The binder covers a patch on an OmpA family protein from Croceimicrobium, made up of the target's first strand, the helix that follows it, and a loop and short helix near the C-terminus. The patch mixes hydrophobic and charged side chains.

Target sequence: MLVFFEFDSHRIQTLEAQRLFEWLDDNGNRNAQLYVLEAHADNTGPTEYNDALKLKRAETVKDFLMRQGISGRKIVIRPESEIQEQTKPDFLYRRVRIILQ

Starting sequence of the 88-residue minibinder: SREEIKALLGDPKAILEELAKALEKNPDNEAKAKEEIKKIAEKHGLTPEVQKYHLAKLLDKYLEMEGEEAEKIVEILETAISEVAAQQ

Folding the sequences together gives this model.
């Protein structure tokens, strides 16, 4: 699942939170052995600032999952490999990907 | 509240079905697919935020699918979501 964010924000917006709630209730997604959170950035600012923003976004998603009863031991934040040429609109890179294992 | 959010979403089953059909009818014609998406949004009175909600839900679905058609639909959805996001 892809969790999208607004420019320069790590807050999960109300409708995005609803979409994440529904995703957790669907297809046994609450019962995964591992939740890998892969953070992305829109590459529109200084590298250190974007790295901090990526981490804050991933931590916000982790906190959301924990509030929904997912054990923190099952949640791993993995930084994205640095630097791909961004060929798509910036909004698509303002995201955290949740990968189930 | 959950009730207020559900009211904002409209009839999600009908909306998602109409959007999916528009995409699947036009996998090779992005402009036409986006035109149909706009018509569906207008028909259901969807705000940009609610449009993004439904389009993102479809994007998650098609990202799990294999095949050339699914890949084309993903590209259309990515463009459509980005254009809606830019209106805000």
């Amino acid at each position: 699942m892809l969790v999208f964010f607004e420019f320069d924000s790590h807050r999960i917006q109300t409708l995005e939170a609803q979409r994440l709630f529904e995703w957790l209730d669907d297809n046994g997604n609450r019962n995964a052995q591992l939740y890998v959170l892969e953070a992305h950035a829109d590459n529109t600012g200084p590298t250190e600032y974007n790295d901090a923003l990526k981490l804050k976004r991933a931590e916000t998603v982790k906190d959301f999952l924990m509030r929904q009863g997912i054990s923190g031991r099952k949640i791993v934040i993995r930084p994205e490999s640095e630097i791909q040429e961004q060929t798509k609109p910036d909004f698509l890179y303002r995201r955290v990907r949740i990968i189930l294992q | 509240s959950r009730e207020e959010i559900k009211a904002l979403l409209g009839d999600p089953k009908a909306i998602l079905e109409e959007l999916a059909k528009a995409l699947e009818k036009n996998p090779d014609n992005e402009a036409k697919a986006k035109e149909e998406i706009k018509k569906i949004a207008e028909k259901h009175g969807l705000t940009p935020e609610v449009q993004k909600y439904h389009l993102a839900k479809l994007l998650d679905k098609y990202l799990e699918m294999e095949g050339e058609e699914a890949e084309k639909i993903v590209e259309i959805l990515e463009t459509a979501i980005s254009e809606v996001a830019a209106q805000q």

Binder helix 4 spans target Met1, Leu2 and Phe4 on the strand and Leu15, Gln18, Arg19 and Glu22 on the helix. Binder helix 5 meets target Lys88, Pro89, Phe91 and Leu92, while helix 1 reaches target Thr14 and Gln18.

All structures and binding outcomes here come from computational prediction, not measurement. Each design makes replacements in the incumbent, the best binder so far, and is compared with it. Replacements are carried forward only when a design becomes the incumbent.

## Design 1: I81L

Binder Ile81, on helix 5, rests against target Phe91. Think of I81L as an upgrade to predicted binding, making this design the incumbent.

Leu81 keeps that contact and also reaches target Phe4. Leucine branches farther from the backbone than isoleucine, which probably helps it fit against both rings. Elsewhere, binder Leu9 gains target Leu15, and binder Tyr53 loses target Gln18.

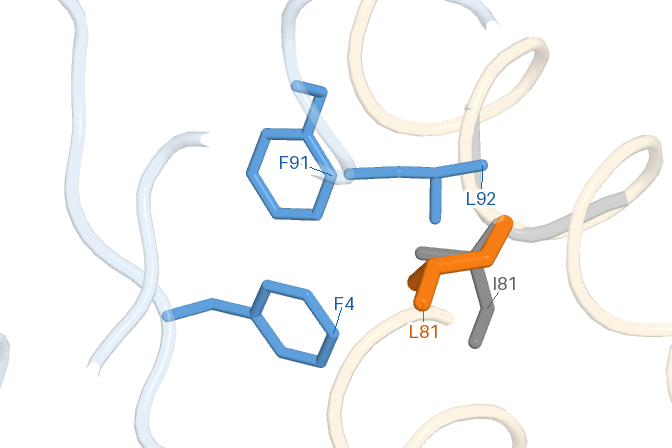
I81L with target Phe4, Phe91 and Leu92, showing the old side chain in gray, the new one in orange and target residues in blue. Each close-up shows one of several predicted models, with close polar atoms joined by dashes; the description keeps to bonds found in a majority of the models.

## Design 2: Y53K+S82F

On helix 4, binder Tyr53 lies against target Leu15, Arg19 and Glu22, hydrogen bonding to the last. On helix 5, binder Ser82 touches target Pro89. With Y53K+S82F in place, predicted binding falls sharply.

No reliable bound arrangement emerges. Losing the tyrosine ring or crowding the proline could be responsible, but the pair cannot be separated.

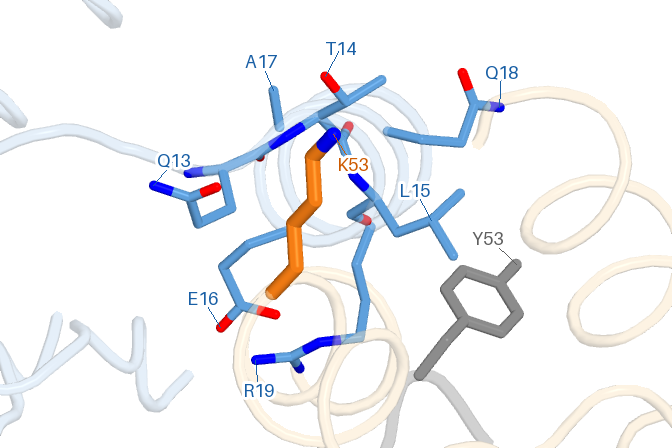
Y53K laid onto the earlier pose, with target residues including Leu15, Gln18 and Arg19.

## Design 3: L59W

Binder Leu59, on helix 4, contacts target Phe4. In the model, L59W renders the binder far less sticky toward the target.

Trp59 reaches target Leu2, Phe4 and Leu92, but its neighbours pay. Binder Asp60 loses target Met1 and its hydrogen bond to the Leu2 backbone, and binder Leu63 also loses Leu2. The bulky ring probably props the helix away from the strand.

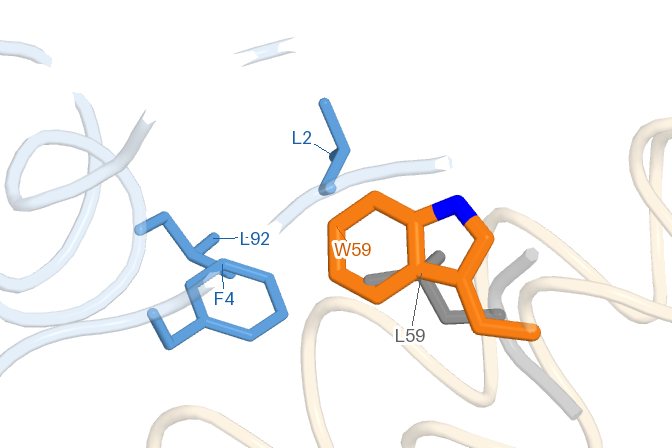
L59W with target Leu2, Phe4 and Leu92.

## Design 4: E66S

Binder Glu66 sits in a loop, without lasting target contact. The computed outcome of E66S is no real change in binding, so the incumbent stays. Ser66 likewise finds no partner, which probably explains the indifference.

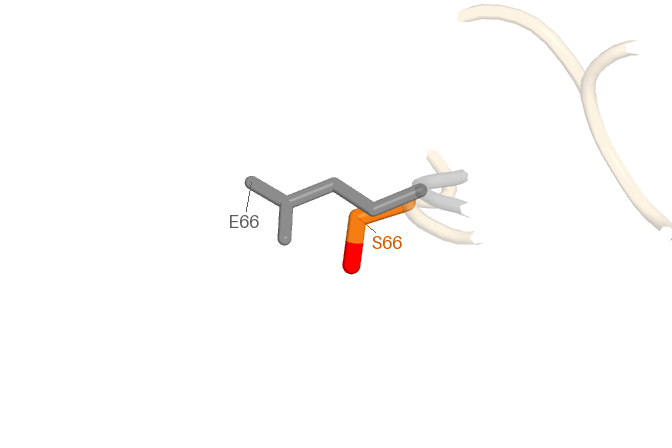
E66S, with no target residue close enough to draw.

## Design 5: K57H

Binder Lys57, on helix 4, lies against target Arg19 and forms a salt bridge with Glu22. When you put K57H into the binder, predicted affinity holds, and the incumbent stays.

His57 only grazes Arg19 and lacks the salt bridge. That ion pair apparently adds little, as is common where water competes for the charges.

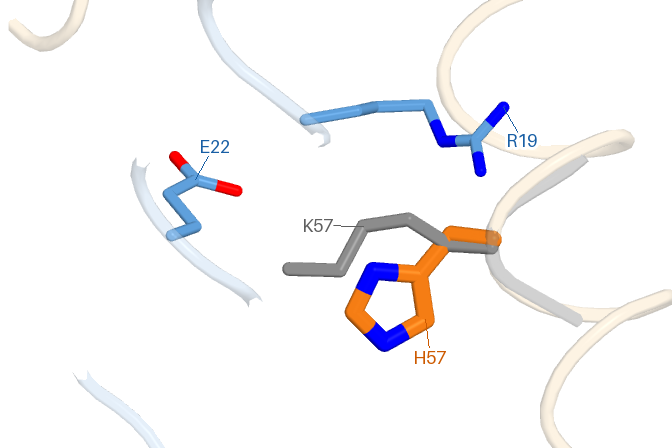
K57H with target Arg19 and Glu22.

## Design 6: V50W

Binder Val50, on helix 4, just brushes target Leu15. Predicted affinity following V50W turns out lower.

Trp50 settles against Leu15, but binder Ile5 loses target Thr14 and Gln18, and binder Leu9 loses target Leu15. The large ring seems to gain its contact by displacing helix 1.

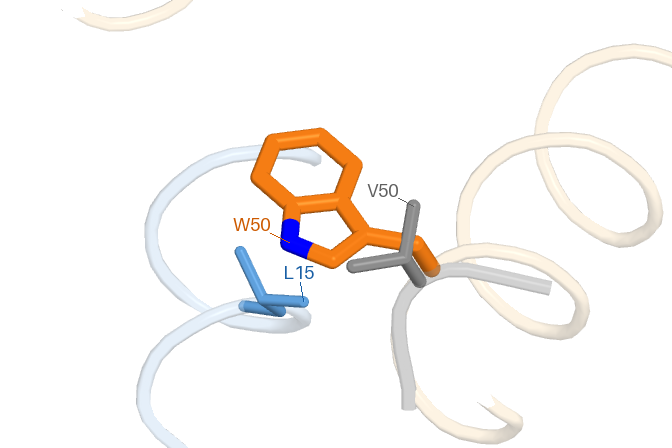
V50W with target Leu15.

## Design 7: E78P

Binder Glu78, on helix 5, touches target Lys88 and Leu92 and pairs its charge with the lysine. Think of E78P as a downgrade to modelled binding.

Pro78 retains only Leu92, and binder Leu63 loses target Leu2. Proline removes the charge and lacks the backbone hydrogen bond donor that helices use, so either effect could contribute.

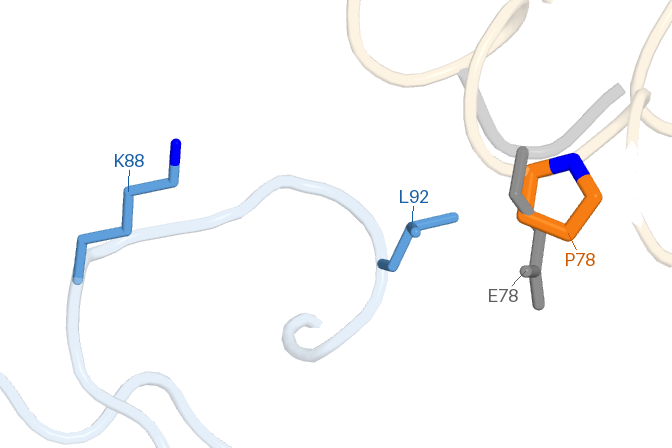
E78P with target Lys88 and Leu92.

## Design 8: E49L

Binder Glu49, on helix 4, makes glancing contact with target Leu15. With E49L in place, computed binding falls steeply.

The binder shifts on the target, and Leu49 has no consistent partner. The small contact that is lost does not explain so large an effect.

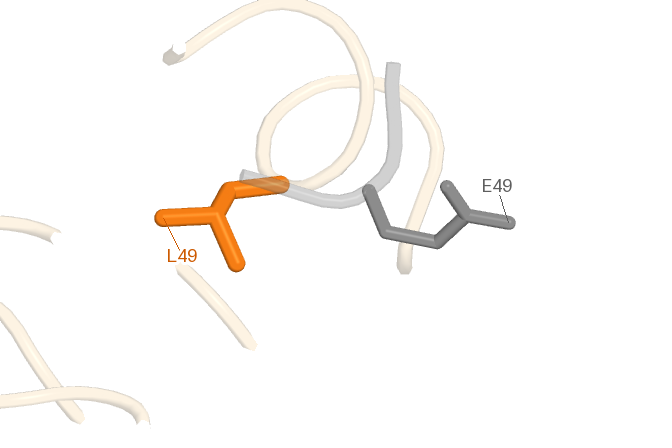
E49L, with the old binder laid onto the new pose and no target residue close enough to draw.

## Design 9: L8M+K52Q

Binder Leu8, on helix 1, has no regular target contact, while Lys52, on helix 4, forms a salt bridge with target Glu6. L8M+K52Q is predicted to render the binder stickier, and this design becomes the incumbent.

Met8 reaches target Leu15, while Gln52 only skims target Glu6 and Phe91. Added hydrophobic contact may help, as may removing a charge beside an aromatic ring, but neither replacement can be credited alone.

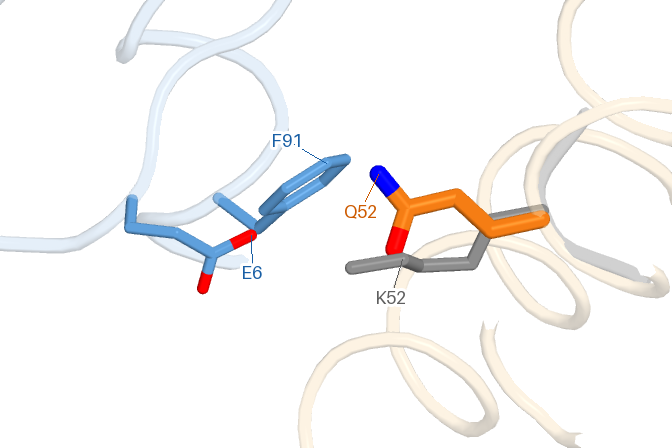
K52Q with target Glu6 and Phe91.

## Design 10: D60L

Binder Asp60, on helix 4, touches target Met1, hydrogen bonds to the Leu2 backbone and forms a salt bridge with Arg19. The predicted outcome of D60L is a large loss of binding.

The binder can no longer be placed with confidence. Leucine's side chain can make neither polar interaction, and it may cover a target backbone group while leaving it unpaired.

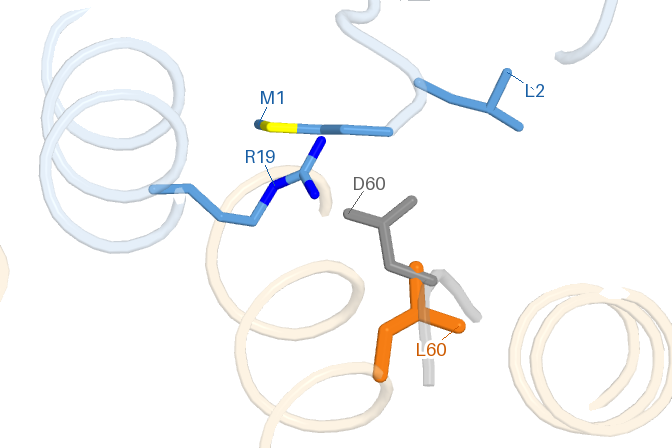
D60L laid onto the earlier pose, with target Met1, Leu2 and Arg19.

## Design 11: Y53R+D60E

Binder Tyr53 contacts target Leu15, Arg19 and Glu22, while binder Asp60 links the target strand and Arg19. When you put Y53R+D60E into the binder, predicted affinity falls a long way.

The binder adopts a different pose, in which neither new side chain holds a target contact. Either replacement could have unseated helix 4.

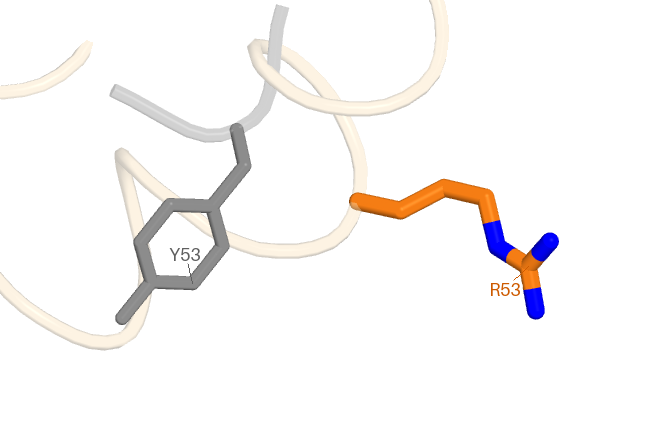
Y53R, with the old binder laid onto the new pose and no target residue near enough to show.

## Design 12: Y53R+S82I

Binder Tyr53 lies along the target helix, and binder Ser82 meets target Pro89. Modelled affinity following Y53R+S82I turns out much lower.

No trustworthy pose results. Every design lacking Tyr53 has fared badly, suggesting that a flexible, positive side chain beside target Arg19 substitutes poorly for the ring. Each carries a second replacement, however, so this remains an inference.

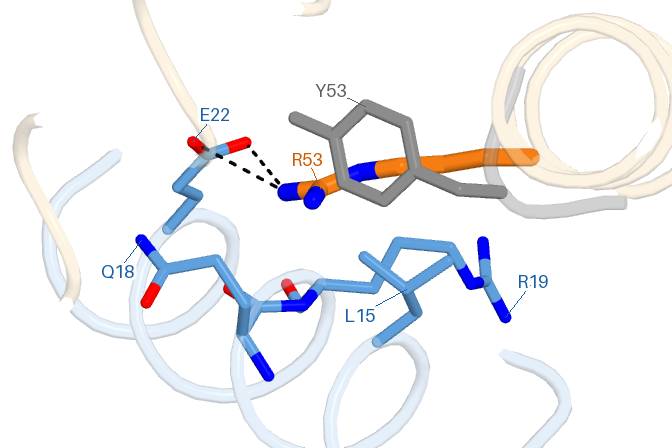
Y53R with target Leu15, Gln18, Arg19 and Glu22.

## Design 13: L81I

Binder Leu81 touches target Phe4 and Phe91, and this replacement restores the starting residue. Think of L81I as a downgrade to predicted binding.

Ile81 reaches only Phe91. Binder Met8 and Leu9 lose target Leu15, binder Tyr53 trades packing against target Glu22 for Gln18, and binder Leu59 gains target Leu2. Together with design 1, this suggests that side-chain shape matters here even when size is unchanged.

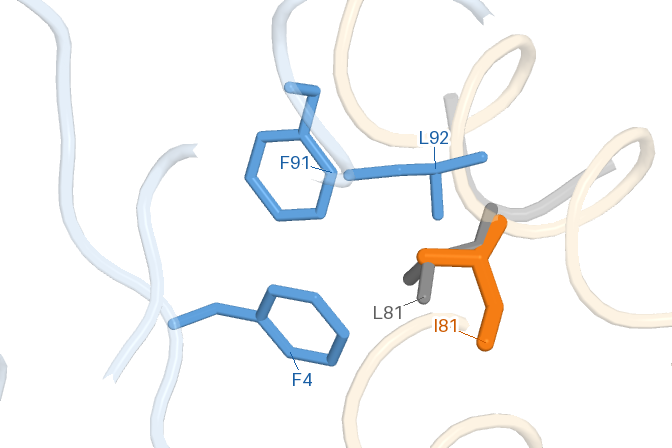
L81I with target Phe4, Phe91 and Leu92.

## Design 14: S82A

Binder Ser82 sits against target Pro89. With S82A in place, predicted binding stays level, and the incumbent remains. Ala82 keeps the contact, so the serine hydroxyl appears dispensable.

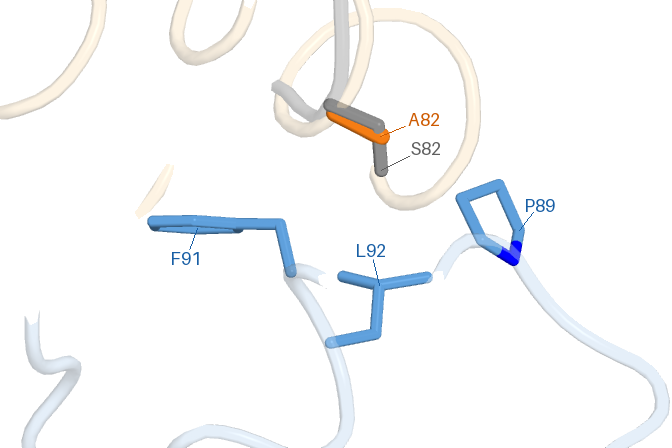
S82A with target Pro89, Phe91 and Leu92.

## Design 15: D60E

Binder Asp60 engages target Met1, the Leu2 backbone and Arg19. In the model, D60E renders the binder no more or less sticky, so the incumbent keeps aspartate.

Glu60 touches Met1 and Leu2 and preserves the backbone hydrogen bond, but loses the salt bridge. Set beside D60L, this points to the hydrogen bond as the more important interaction. It also implicates Y53R in the loss in design 11.

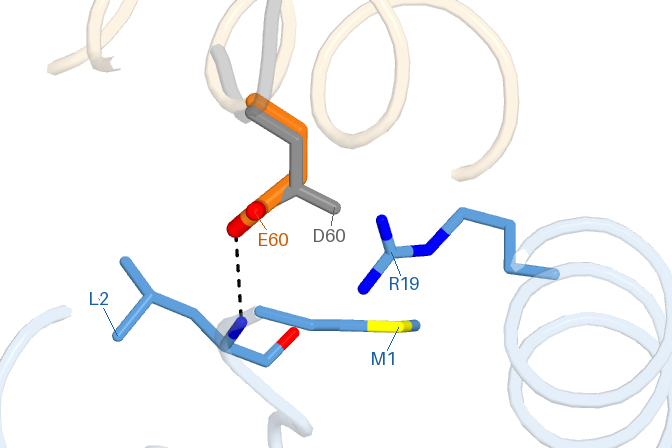
D60E with target Met1, Leu2 and Arg19.

## Design 16: E49A

In the incumbent, binder Glu49 rests on target Leu15. The computed outcome of E49A is no real change in binding, and it is not carried forward.

Ala49 scarcely reaches Leu15. Neither glutamate's charge nor its length seems necessary, so the E49L result probably reflects something about leucine that the contacts do not reveal.

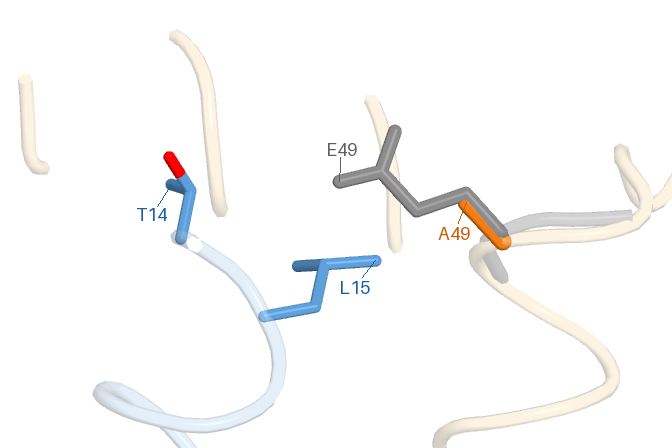
E49A with target Thr14 and Leu15.

## Design 17: K57Q

Binder Lys57 still lies beside target Arg19 and pairs with Glu22. When you put K57Q into the binder, predicted affinity rises, and this design becomes the incumbent.

Gln57 stays against Arg19 and hydrogen bonds to it. Histidine brought no gain here, so this bond is a likelier explanation than removal of positive charge alone. Elsewhere, binder Tyr53 trades packing against target Glu22 for Gln18, and binder Met8 and Leu9 lose target Leu15.

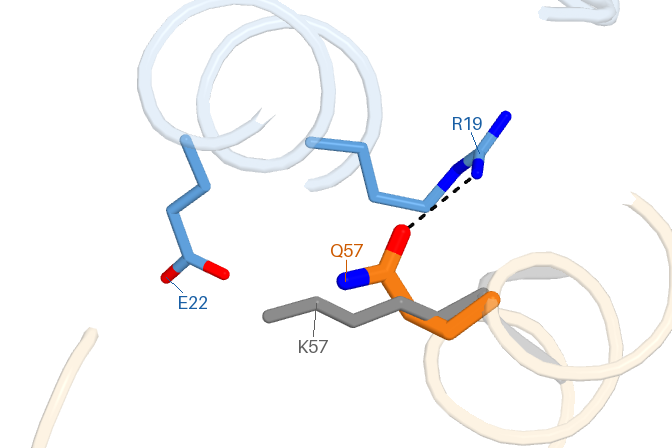
K57Q with target Arg19 and Glu22.

## Design 18: L9M+L59F

Binder Leu9, on helix 1, lightly brushes target Leu15, Gln18 and Glu22, while binder Leu59 contacts target Leu2 and Phe4. Predicted affinity following L9M+L59F turns out far lower.

Met9 settles on Leu15 and Phe59 adds target Leu92, so the contacts do not explain the loss. The resemblance to L59W suggests excess bulk at position 59, although L9M cannot be excluded.

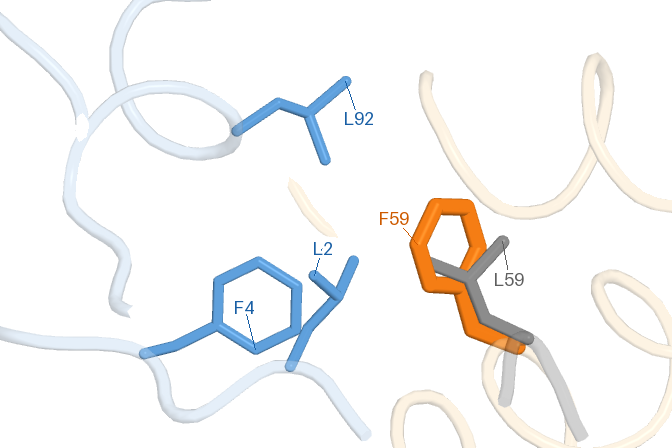
L59F with target Leu2, Phe4 and Leu92.

## What this target wants from a binder

The best binder is design 17, carrying L8M+K52Q+K57Q+I81L. Its predicted binding is far better than that of the starting design, and its interface is modelled with confidence.

Final sequence: SREEIKAMLGDPKAILEELAKALEKNPDNEAKAKEEIKKIAEKHGLTPEVQQYHLAQLLDKYLEMEGEEAEKIVEILETALSEVAAQQ

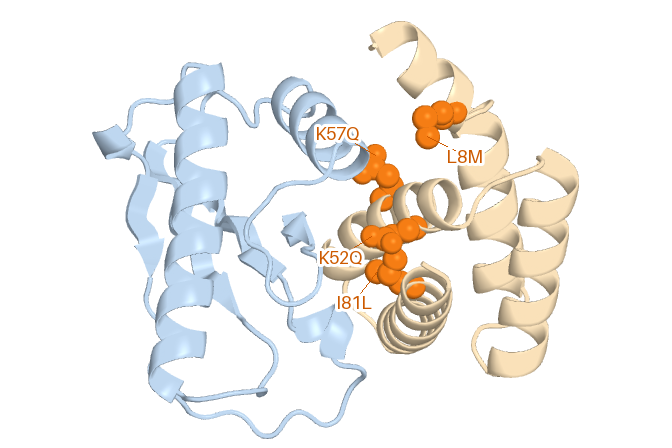
The whole final complex, with the target pale blue, the binder pale orange and side chains that differ from the start as orange spheres.

The predictions favor an interface carried by binder helices 4 and 5. On helix 4, they favor tyrosine at 53 against the target helix, glutamine at 57 to hydrogen bond with target Arg19, leucine at 59 against target Leu2 and Phe4, and a carboxylate at 60 for the Leu2 backbone. On helix 5, they favor glutamate at 78 beside target Lys88 and leucine at 81 against target Phe4 and Phe91, with serine or alanine sufficient at 82. Binder Met8 and Gln52 are supported only as a pair.

In the binder, the predictions argue against aromatic bulk at 50 or 59, leucine at 49 or 60, proline at 78, isoleucine at 81 and, with less certainty, positive charge at 53. Overall, they favor side chains that fit their own site while preserving the hydrogen bond to the target strand.